# Replacements in a minibinder against a PqqD family protein

The target was a PqqD family protein from an unclassified Actinomadura.

Target sequence: MTVYAPAGGVECNDLGEQMLLTTPSGKYLVLEGTAVVLWRLIDGSRTLDDLAAACGREYEGDPAQIRRDLAEVLDDWAGRGLVTAAA

Starting binder: SWLRSFREEDFFKLFEFDFDAGSSDEARSLKKLFFQMIEVINALRKGRMKKEDGKKLLEDFEEKWKIYRDAFSDEFGEPLKLYEALVKKIEELI

Here is the predicted structure of the unmutated complex.
Amino acid sequence: MTVYAPAGGVECNDLGEQMLLTTPSGKYLVLEGTAVVLWRLIDGSRTLDDLAAACGREYEGDPAQIRRDLAEVLDDWAGRGLVTAAA
Amino acid sequence: SWLRSFREEDFFKLFEFDFDAGSSDEARSLKKLFFQMIEVINALRKGRMKKEDGKKLLEDFEEKWKIYRDAFSDEFGEPLKLYEALVKKIEELI
């Protein structure tokens, strides 16, 4: 069972409507909108299915499409070193 | 539906501050201002800076921002949003 957590060394500053992330490489990344909602859900306890269910409660939409979109975001964020998948 | 809005608007609202690629003096100055504001936020949050010092630095940041804003003919969309968010966060901490 794969859960998602913030990658080690990522510093975050919650600015409210934005989330500012600093990577170990020193890059600054700004999250806005629903990306902030998703980031707050990533705490080391939630699988992709858990994240999709939480987003489905927050937003109306097709659950299968929500899950697919979240998988793409998480893959992109993992490639940027922002999140890790752990079994 | 919500899914299309999520994918089109919010899923890709992530940008990097990499001003070194093709940077201008204005971009470097703006990058420096944001780094200083972030350092102040971190110092205030960690209790390493007095609130009175944070207030004084915020005033300095606002004067610098006015100069940069006046020097450009167009409003910066993403930088303006970040600047306003950083100011709001400093104000919450002081």

All structures and binding outcomes here were computed, and none was checked by experiment.

## Design 1: Lys13→Arg, Leu14→Gly and Leu82→Gln

With these replacements, predicted affinity went down, and the binder could not be placed reliably. Binder Lys13 had made a backbone hydrogen bond with target Glu32. Leu14, on the binder's strand, had rested against target Leu29, Leu31, Trp77 and Arg80, and binder Leu82, in the third helix, against target Val30. Removing one greasy side chain and making another polar was plausibly costly, though the effects could not be separated. The starting binder remained the incumbent.

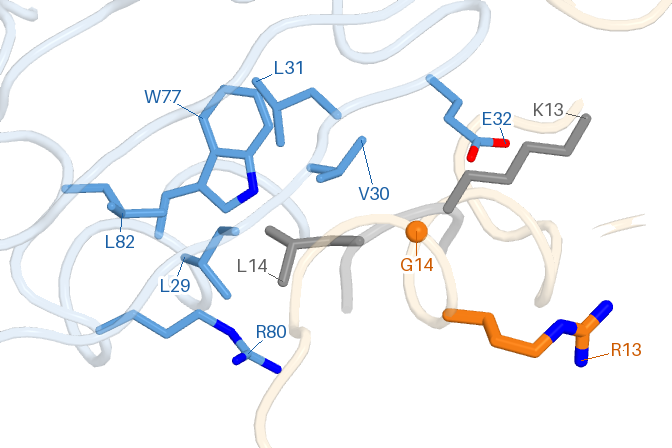
Leu14→Gly and Lys13→Arg near target Leu29, Leu31, Glu32 and Trp77, with old side chains gray, new ones orange and target residues blue. The close-ups each come from a single predicted structure, whose polar contacts are dashed; the text counts only contacts that most of the models share.

## Design 2: Lys89→Ile

This design was modelled as probably a worse binder and was dropped. Lys89, in the binder's third helix, had lain against target Leu15 and hydrogen-bonded to the backbone of target Asp14. Isoleucine offers hydrocarbon but no side-chain donor, which may explain why no dependable pose emerged.

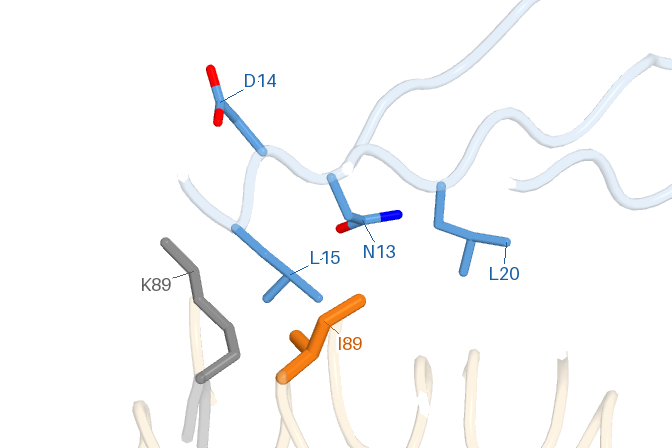
Lys89→Ile beside target Asp14 and Leu15.

## Design 3: Arg7→His, Leu14→Ile and Lys89→Leu

The prediction classed this combination as affinity-lowering, again without a trustworthy pose. Binder Arg7 had formed a salt bridge from its loop to target Glu72, which the shorter, mostly neutral histidine would struggle to keep. Isoleucine branches closer to the backbone than leucine and might fit differently against target Leu29 and Leu31, while Leu89 could not bond to target Asp14. Any of these could have mattered, and none was kept.

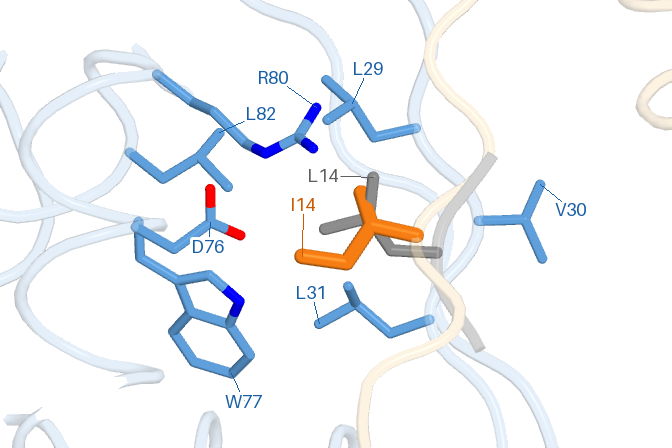
Leu14→Ile among target Leu29, Leu31, Trp77 and Arg80.

## Design 4: Lys31→His

Carrying this replacement, the binder was about level with the incumbent in predicted binding. Lys31, in the binder's first helix, had no stable partner, whereas histidine met target Tyr28 and hydrogen-bonded to it. Meanwhile binder Lys13 lost its hold on target Glu32, and binder Leu3 left target Ile66. Gains and losses apparently cancelled, and the lysine stayed.

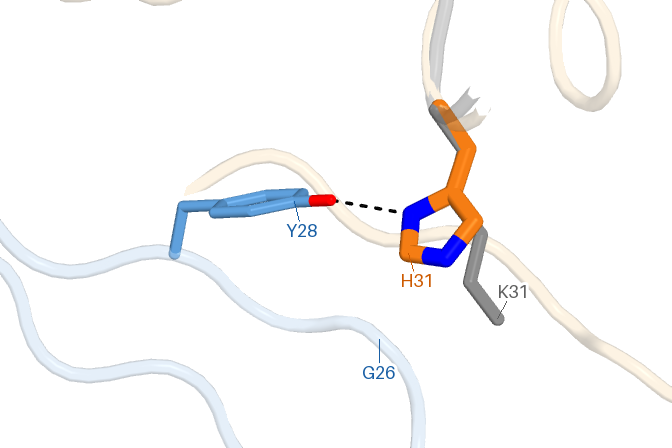
Lys31→His near target Gly26 and Tyr28, with the old binder laid onto the new pose.

## Design 5: Asn42→Gln

Predicted affinity was essentially flat. Asn42, in the binder's first helix, had only brushed target Glu11 and Asn13, and the longer glutamine hydrogen-bonded to both. Binder Glu39 also engaged target Tyr28, but the bond from binder Lys89 to target Asp14 disappeared. The new polar contacts brought no net benefit, and the incumbent stood.

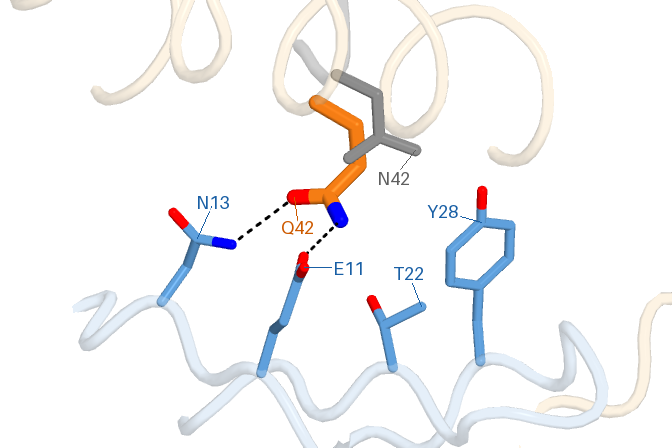
Asn42→Gln near target Glu11 and Asn13, with the old binder superposed on the new pose.

## Design 6: Leu80→Lys

This was computed to be probably a neutral change. Neither residue at this position in the binder's third helix held a contact with the target. Elsewhere, binder Lys46 gained a salt bridge to target Glu11, while binder Trp2 and Leu3 slipped off target Tyr59 and Ile66. The replacement was not adopted.

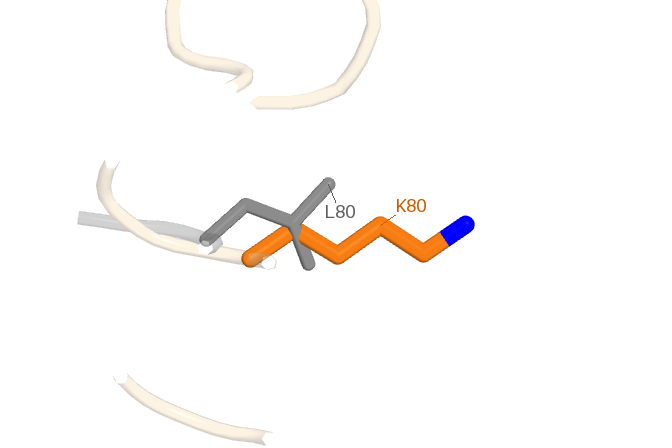
Leu80→Lys, with no target residue close enough to be drawn.

## Design 7: Phe11→Ala

The model marked this design as roughly affinity-preserving. Phe11, in the loop before the binder's strand, had merely grazed target Thr34, and alanine did the same, although binder Leu3 lost target Ile66. The large ring therefore seemed to contribute little. The incumbent was unchanged.

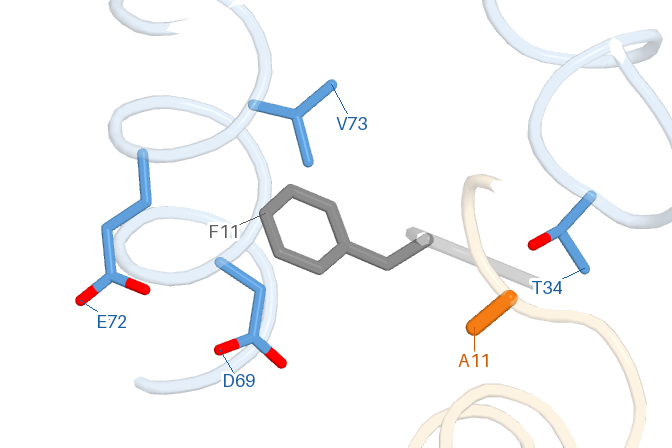
Phe11→Ala near target Thr34 and Val73.

## Design 8: Leu82→Phe

With this replacement the binder was impaired in predicted binding, and its placement became uncertain. Binder Leu82 had sat against target Val30. Phenylalanine is also hydrophobic, but its rigid ring may have been too bulky there. Together with the earlier glutamine design, this suggested a need for a medium-sized aliphatic side chain, and leucine was retained.

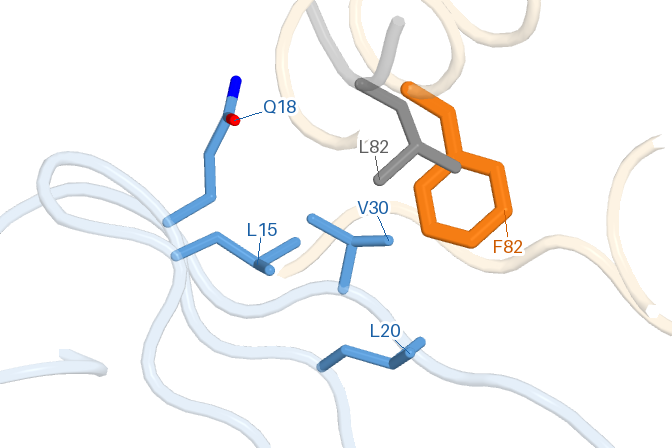
Leu82→Phe near target Leu15, Leu20 and Val30.

## Design 9: Phe11→Pro, Lys13→Arg and Phe15→Thr

Predicted affinity rose greatly, and this design became the incumbent. Where binder Phe11 had skimmed target Thr34, proline settled against it and made backbone hydrogen bonds with target Thr34 and Ala35. Binder Arg13 kept the backbone bond to target Glu32 and added a salt bridge. On the strand, Thr15 gave up the phenylalanine's side-chain contact with target Val30 but preserved the backbone pairing.

Nearby, binder Phe12 gained contacts with target Thr34 and Leu38, and binder Phe6 with target Ile66. Proline restricts the backbone and may have set the loop in a suitable shape, while threonine is comfortable in strands. Since the replacements arrived together, none could take the credit alone.

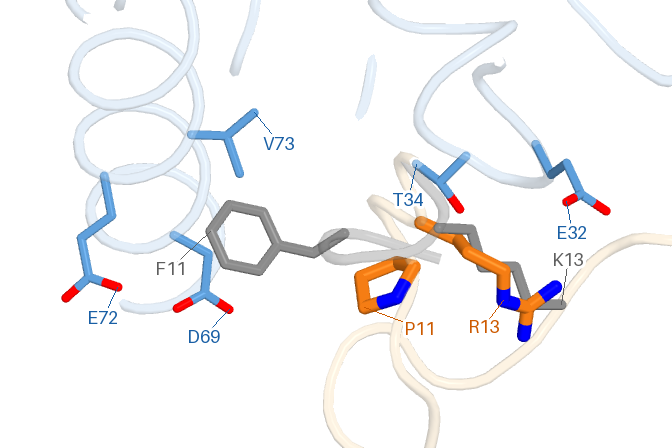
Lys13→Arg and Phe11→Pro near target Glu32 and Thr34.

## Design 10: Asn42→Gln, Arg69→Glu and Lys89→Ile

This design was modelled as a much worse binder and was set aside. Binder Gln42 stayed at the fringe of target Asn13, and position 69, in the binder's second helix, had no lasting contact before or after. Binder Ile89 touched target Leu15 and Gln18 but lacked the bond to target Asp14.

Other contacts shifted too: binder Ile38 moved from target Tyr28 to Asn13, and binder Lys81 lost its salt bridge to target Glu32. Losing the lysine's hydrogen bond may have let the helices slide, though the other replacements could have contributed.

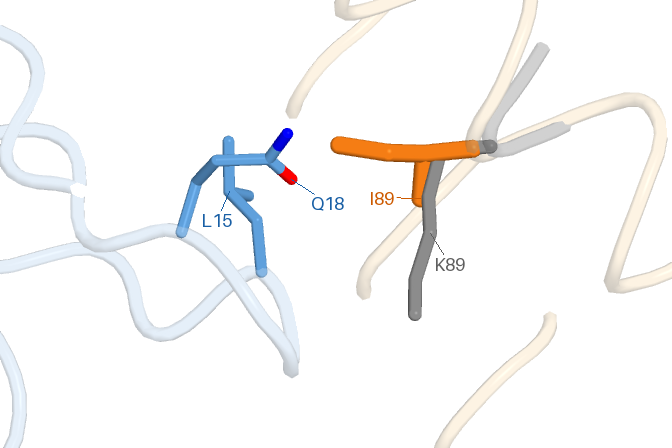
Lys89→Ile beside target Leu15 and Gln18, with the old binder laid onto the new pose.

## Design 11: Phe35→Tyr

The calculation classed this replacement as affinity-lowering, so it was rejected. In the incumbent, Phe35 of the binder's first helix had only marginal contact with target Tyr28, and adding a hydroxyl did not change that. At the binder's N-terminus, Trp2 replaced Phe6 against target Ile66, and Leu3 reached target Gln65. These contacts gave no clear reason for the decline.

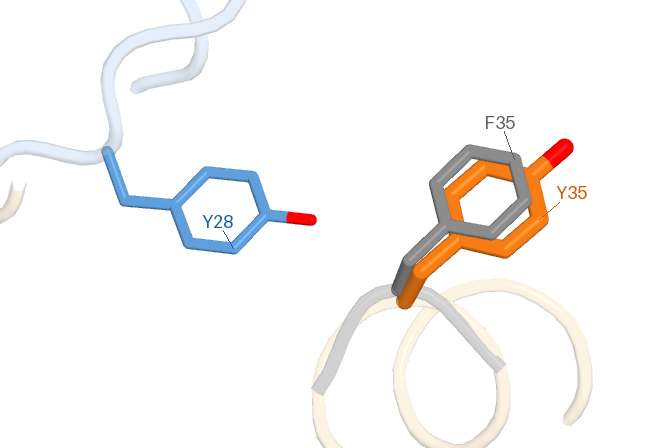
Phe35→Tyr beside target Tyr28.

## Design 12: Asp18→Asn, Phe19→Leu and Leu86→Ala

Carrying these replacements, the binder fell far behind the incumbent in predicted binding. Just past the binder's strand, Asp18 had lain against target Lys27 and Phe19 against target Tyr28, while Leu86 in the third helix had covered target Leu15. None of the new residues kept those contacts, and binder Glu16 also lost its salt bridge to target Lys27.

Binder Phe34 and Phe35 picked up target Leu20 and Tyr28, respectively, apparently without compensating. Removing a charge near the lysine and shrinking hydrophobic side chains could each have hurt, and all were discarded.

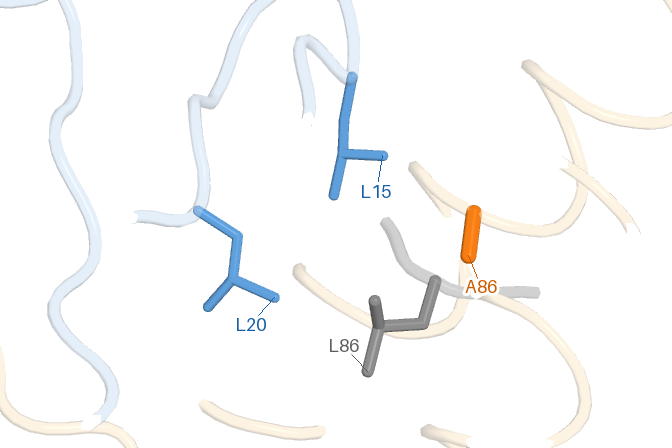
Leu86→Ala near target Leu15 and Leu20.

## Design 13: Phe17→Arg

Predicted affinity dropped sharply, and no credible pose was found. Phe17, on the binder's strand, had paired with the backbone of target Tyr28 while its ring lay against that residue and target Val30. Arginine could in principle make the same backbone bond, so the likelier problem was trading a flat, nonpolar ring for a flexible, charged side chain. Phenylalanine stayed.

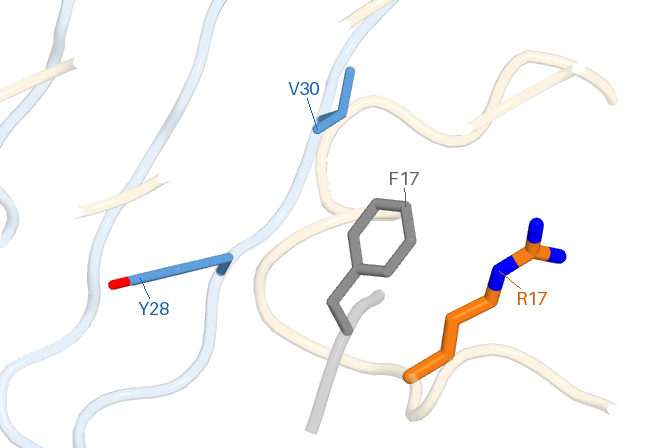
Phe17→Arg near target Tyr28 and Val30, with the variant laid onto the earlier design's pose.

## Design 14: Ser5→Glu

This design was computed to be probably a better binder and became the incumbent. Ser5, in the binder's N-terminal loop, had made glancing contact with target Glu60, whereas glutamate had no persistent partner. An effect on the loop's shape was possible, but the contacts did not explain the gain.

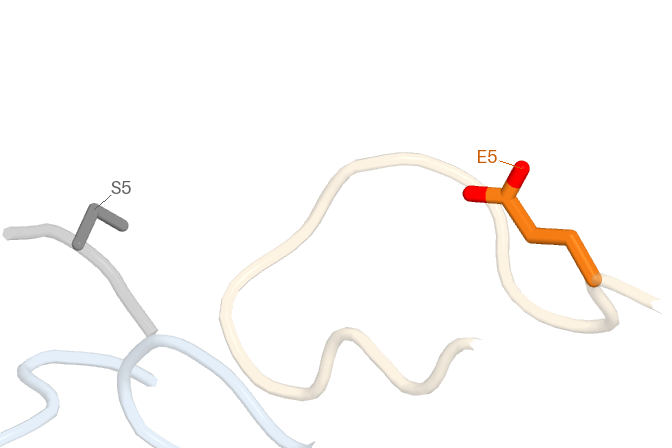
Ser5→Glu, with the old binder laid onto the new pose and no target residue near enough to draw.

## Design 15: Lys31→His

On this incumbent, the replacement was predicted to lower affinity greatly, and it was dropped. Binder Lys31 had been just within reach of target Tyr28. Histidine pressed against that residue, without the hydrogen bond seen in design 4. The contacts did not account for so large a loss, but the comparison showed that a replacement tolerated in one background need not be tolerated in another.

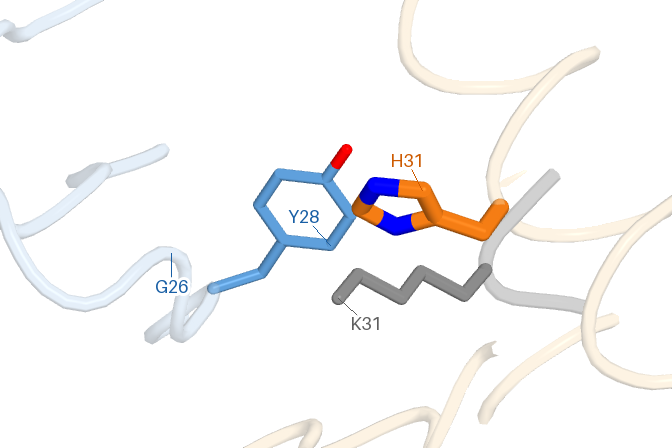
Lys31→His near target Gly26 and Tyr28.

## Design 16: Lys89→Ile

With this replacement, the binder was heavily impaired in modelled binding and had no reliable placement. Binder Lys89 had still been spanning target Leu15 to reach the backbone of target Asp14. Isoleucine alone had now unsettled the complex in two backgrounds, supporting the inference that this position needed a long side chain with a donor at its tip. The incumbent held.

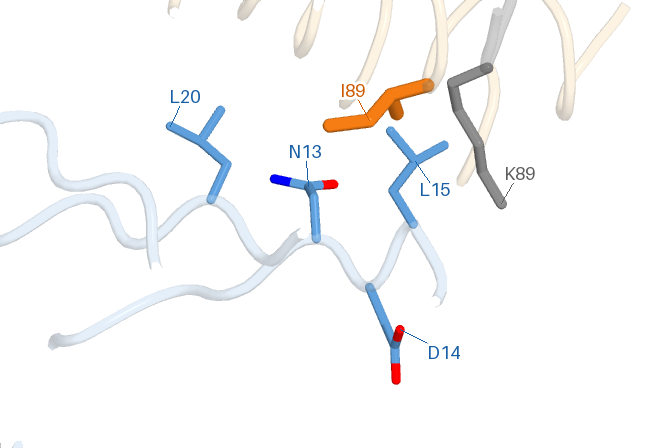
Lys89→Ile near target Asn13, Asp14 and Leu15.

## Design 17: Phe17→Tyr, Lys31→His and Lys89→Ile

Predicted affinity was far down, and the pose was too uncertain to read new contacts. The replacements affected binder residues that had met target Tyr28 and Val30 from the strand, Tyr28 from the first helix, and Asp14 and Leu15 from the third. His31 and Ile89 had each been very costly alone on this incumbent, so the result said little about Tyr17. Nothing was carried forward.

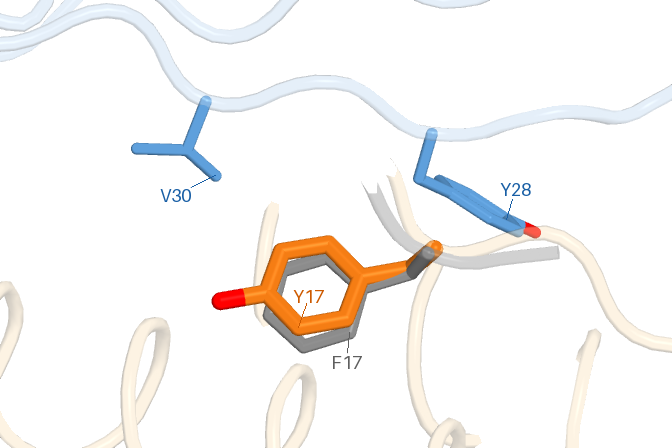
Phe17→Tyr beside target Tyr28 and Val30.

## Design 18: Asp10→Gly, Phe17→Tyr and Phe76→Met

This design was modelled as probably a worse binder and was not kept. Binder Tyr17 preserved the backbone bond to target Tyr28 and the ring contacts with Tyr28 and Val30. Binder positions 10, in the loop, and 76, in the third helix, had no sustained target contact in either form.

Binder Lys31, Phe34 and Phe35 gained contacts with target Tyr28, and binder Glu78 moved away from the like charge of target Glu32, so the contacts left the decline unexplained. A looser loop, altered packing within the binder or the added hydroxyl could each have been responsible.

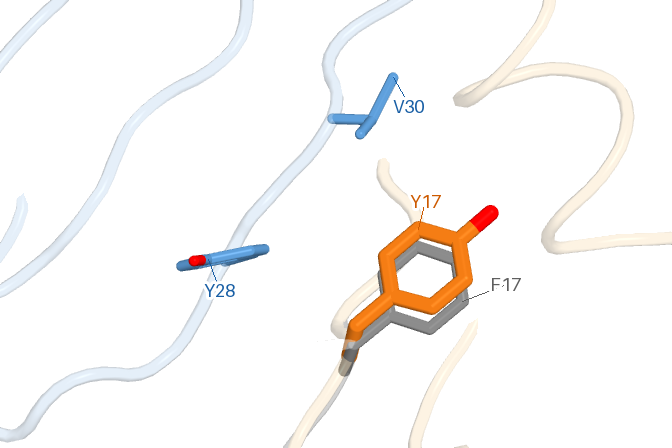
Phe17→Tyr against target Tyr28 and Val30.

## The final binder: Ser5→Glu, Phe11→Pro, Lys13→Arg and Phe15→Thr

Design 14 was the best overall. Its predicted binding was far better than that of the starting binder, and its interface was modelled with confidence.

Final binder: SWLREFREEDPFRLTEFDFDAGSSDEARSLKKLFFQMIEVINALRKGRMKKEDGKKLLEDFEEKWKIYRDAFSDEFGEPLKLYEALVKKIEELI

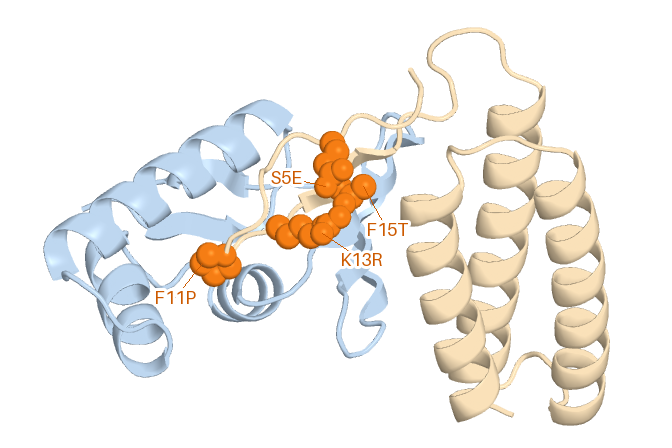
The final complex, with the target pale blue, the binder pale orange and side chains that differ from the start shown as orange spheres.

## What the target wants from a binder

The predictions favored a binder strand and its preceding loop paired by backbone hydrogen bonds with target Tyr28, Val30 and Glu32. Along the strand, binder Leu14 covered target Leu29 and Leu31, Glu16 formed salt bridges with target Lys27 and Arg80, and an aromatic ring at position 17, preferably phenylalanine, lay on target Tyr28 and Val30. Binder Asp18 and Phe19 extended the contact along target Lys27 and Tyr28.

The favored combination of binder Pro11, Arg13 and Thr15 added backbone bonds to target Thr34 and Ala35 and a salt bridge to Glu32. In the final model, binder Phe12 nestled among target Leu38, Tyr59, Leu70 and Val73. Glutamate was preferred at binder position 5, for no evident reason.

From the helices, the models favored binder Ile38, Leu82, Ala85 and Leu86 over target Leu15, Leu20, Tyr28 and Val30, with binder Lys81 paired to target Glu32 and binder Lys89 reaching the backbone of target Asp14.

The predictions argued against arginine at binder position 17, phenylalanine at 82, purely aliphatic residues at 89 and, once the loop and strand had changed, histidine at 31 or tyrosine at 35. Designs that altered binder Leu14 or shortened Leu86 also fared poorly, though those replacements were never tried alone. Extra hydrogen bonds at the rim brought no predicted gain when established contacts were lost alongside them.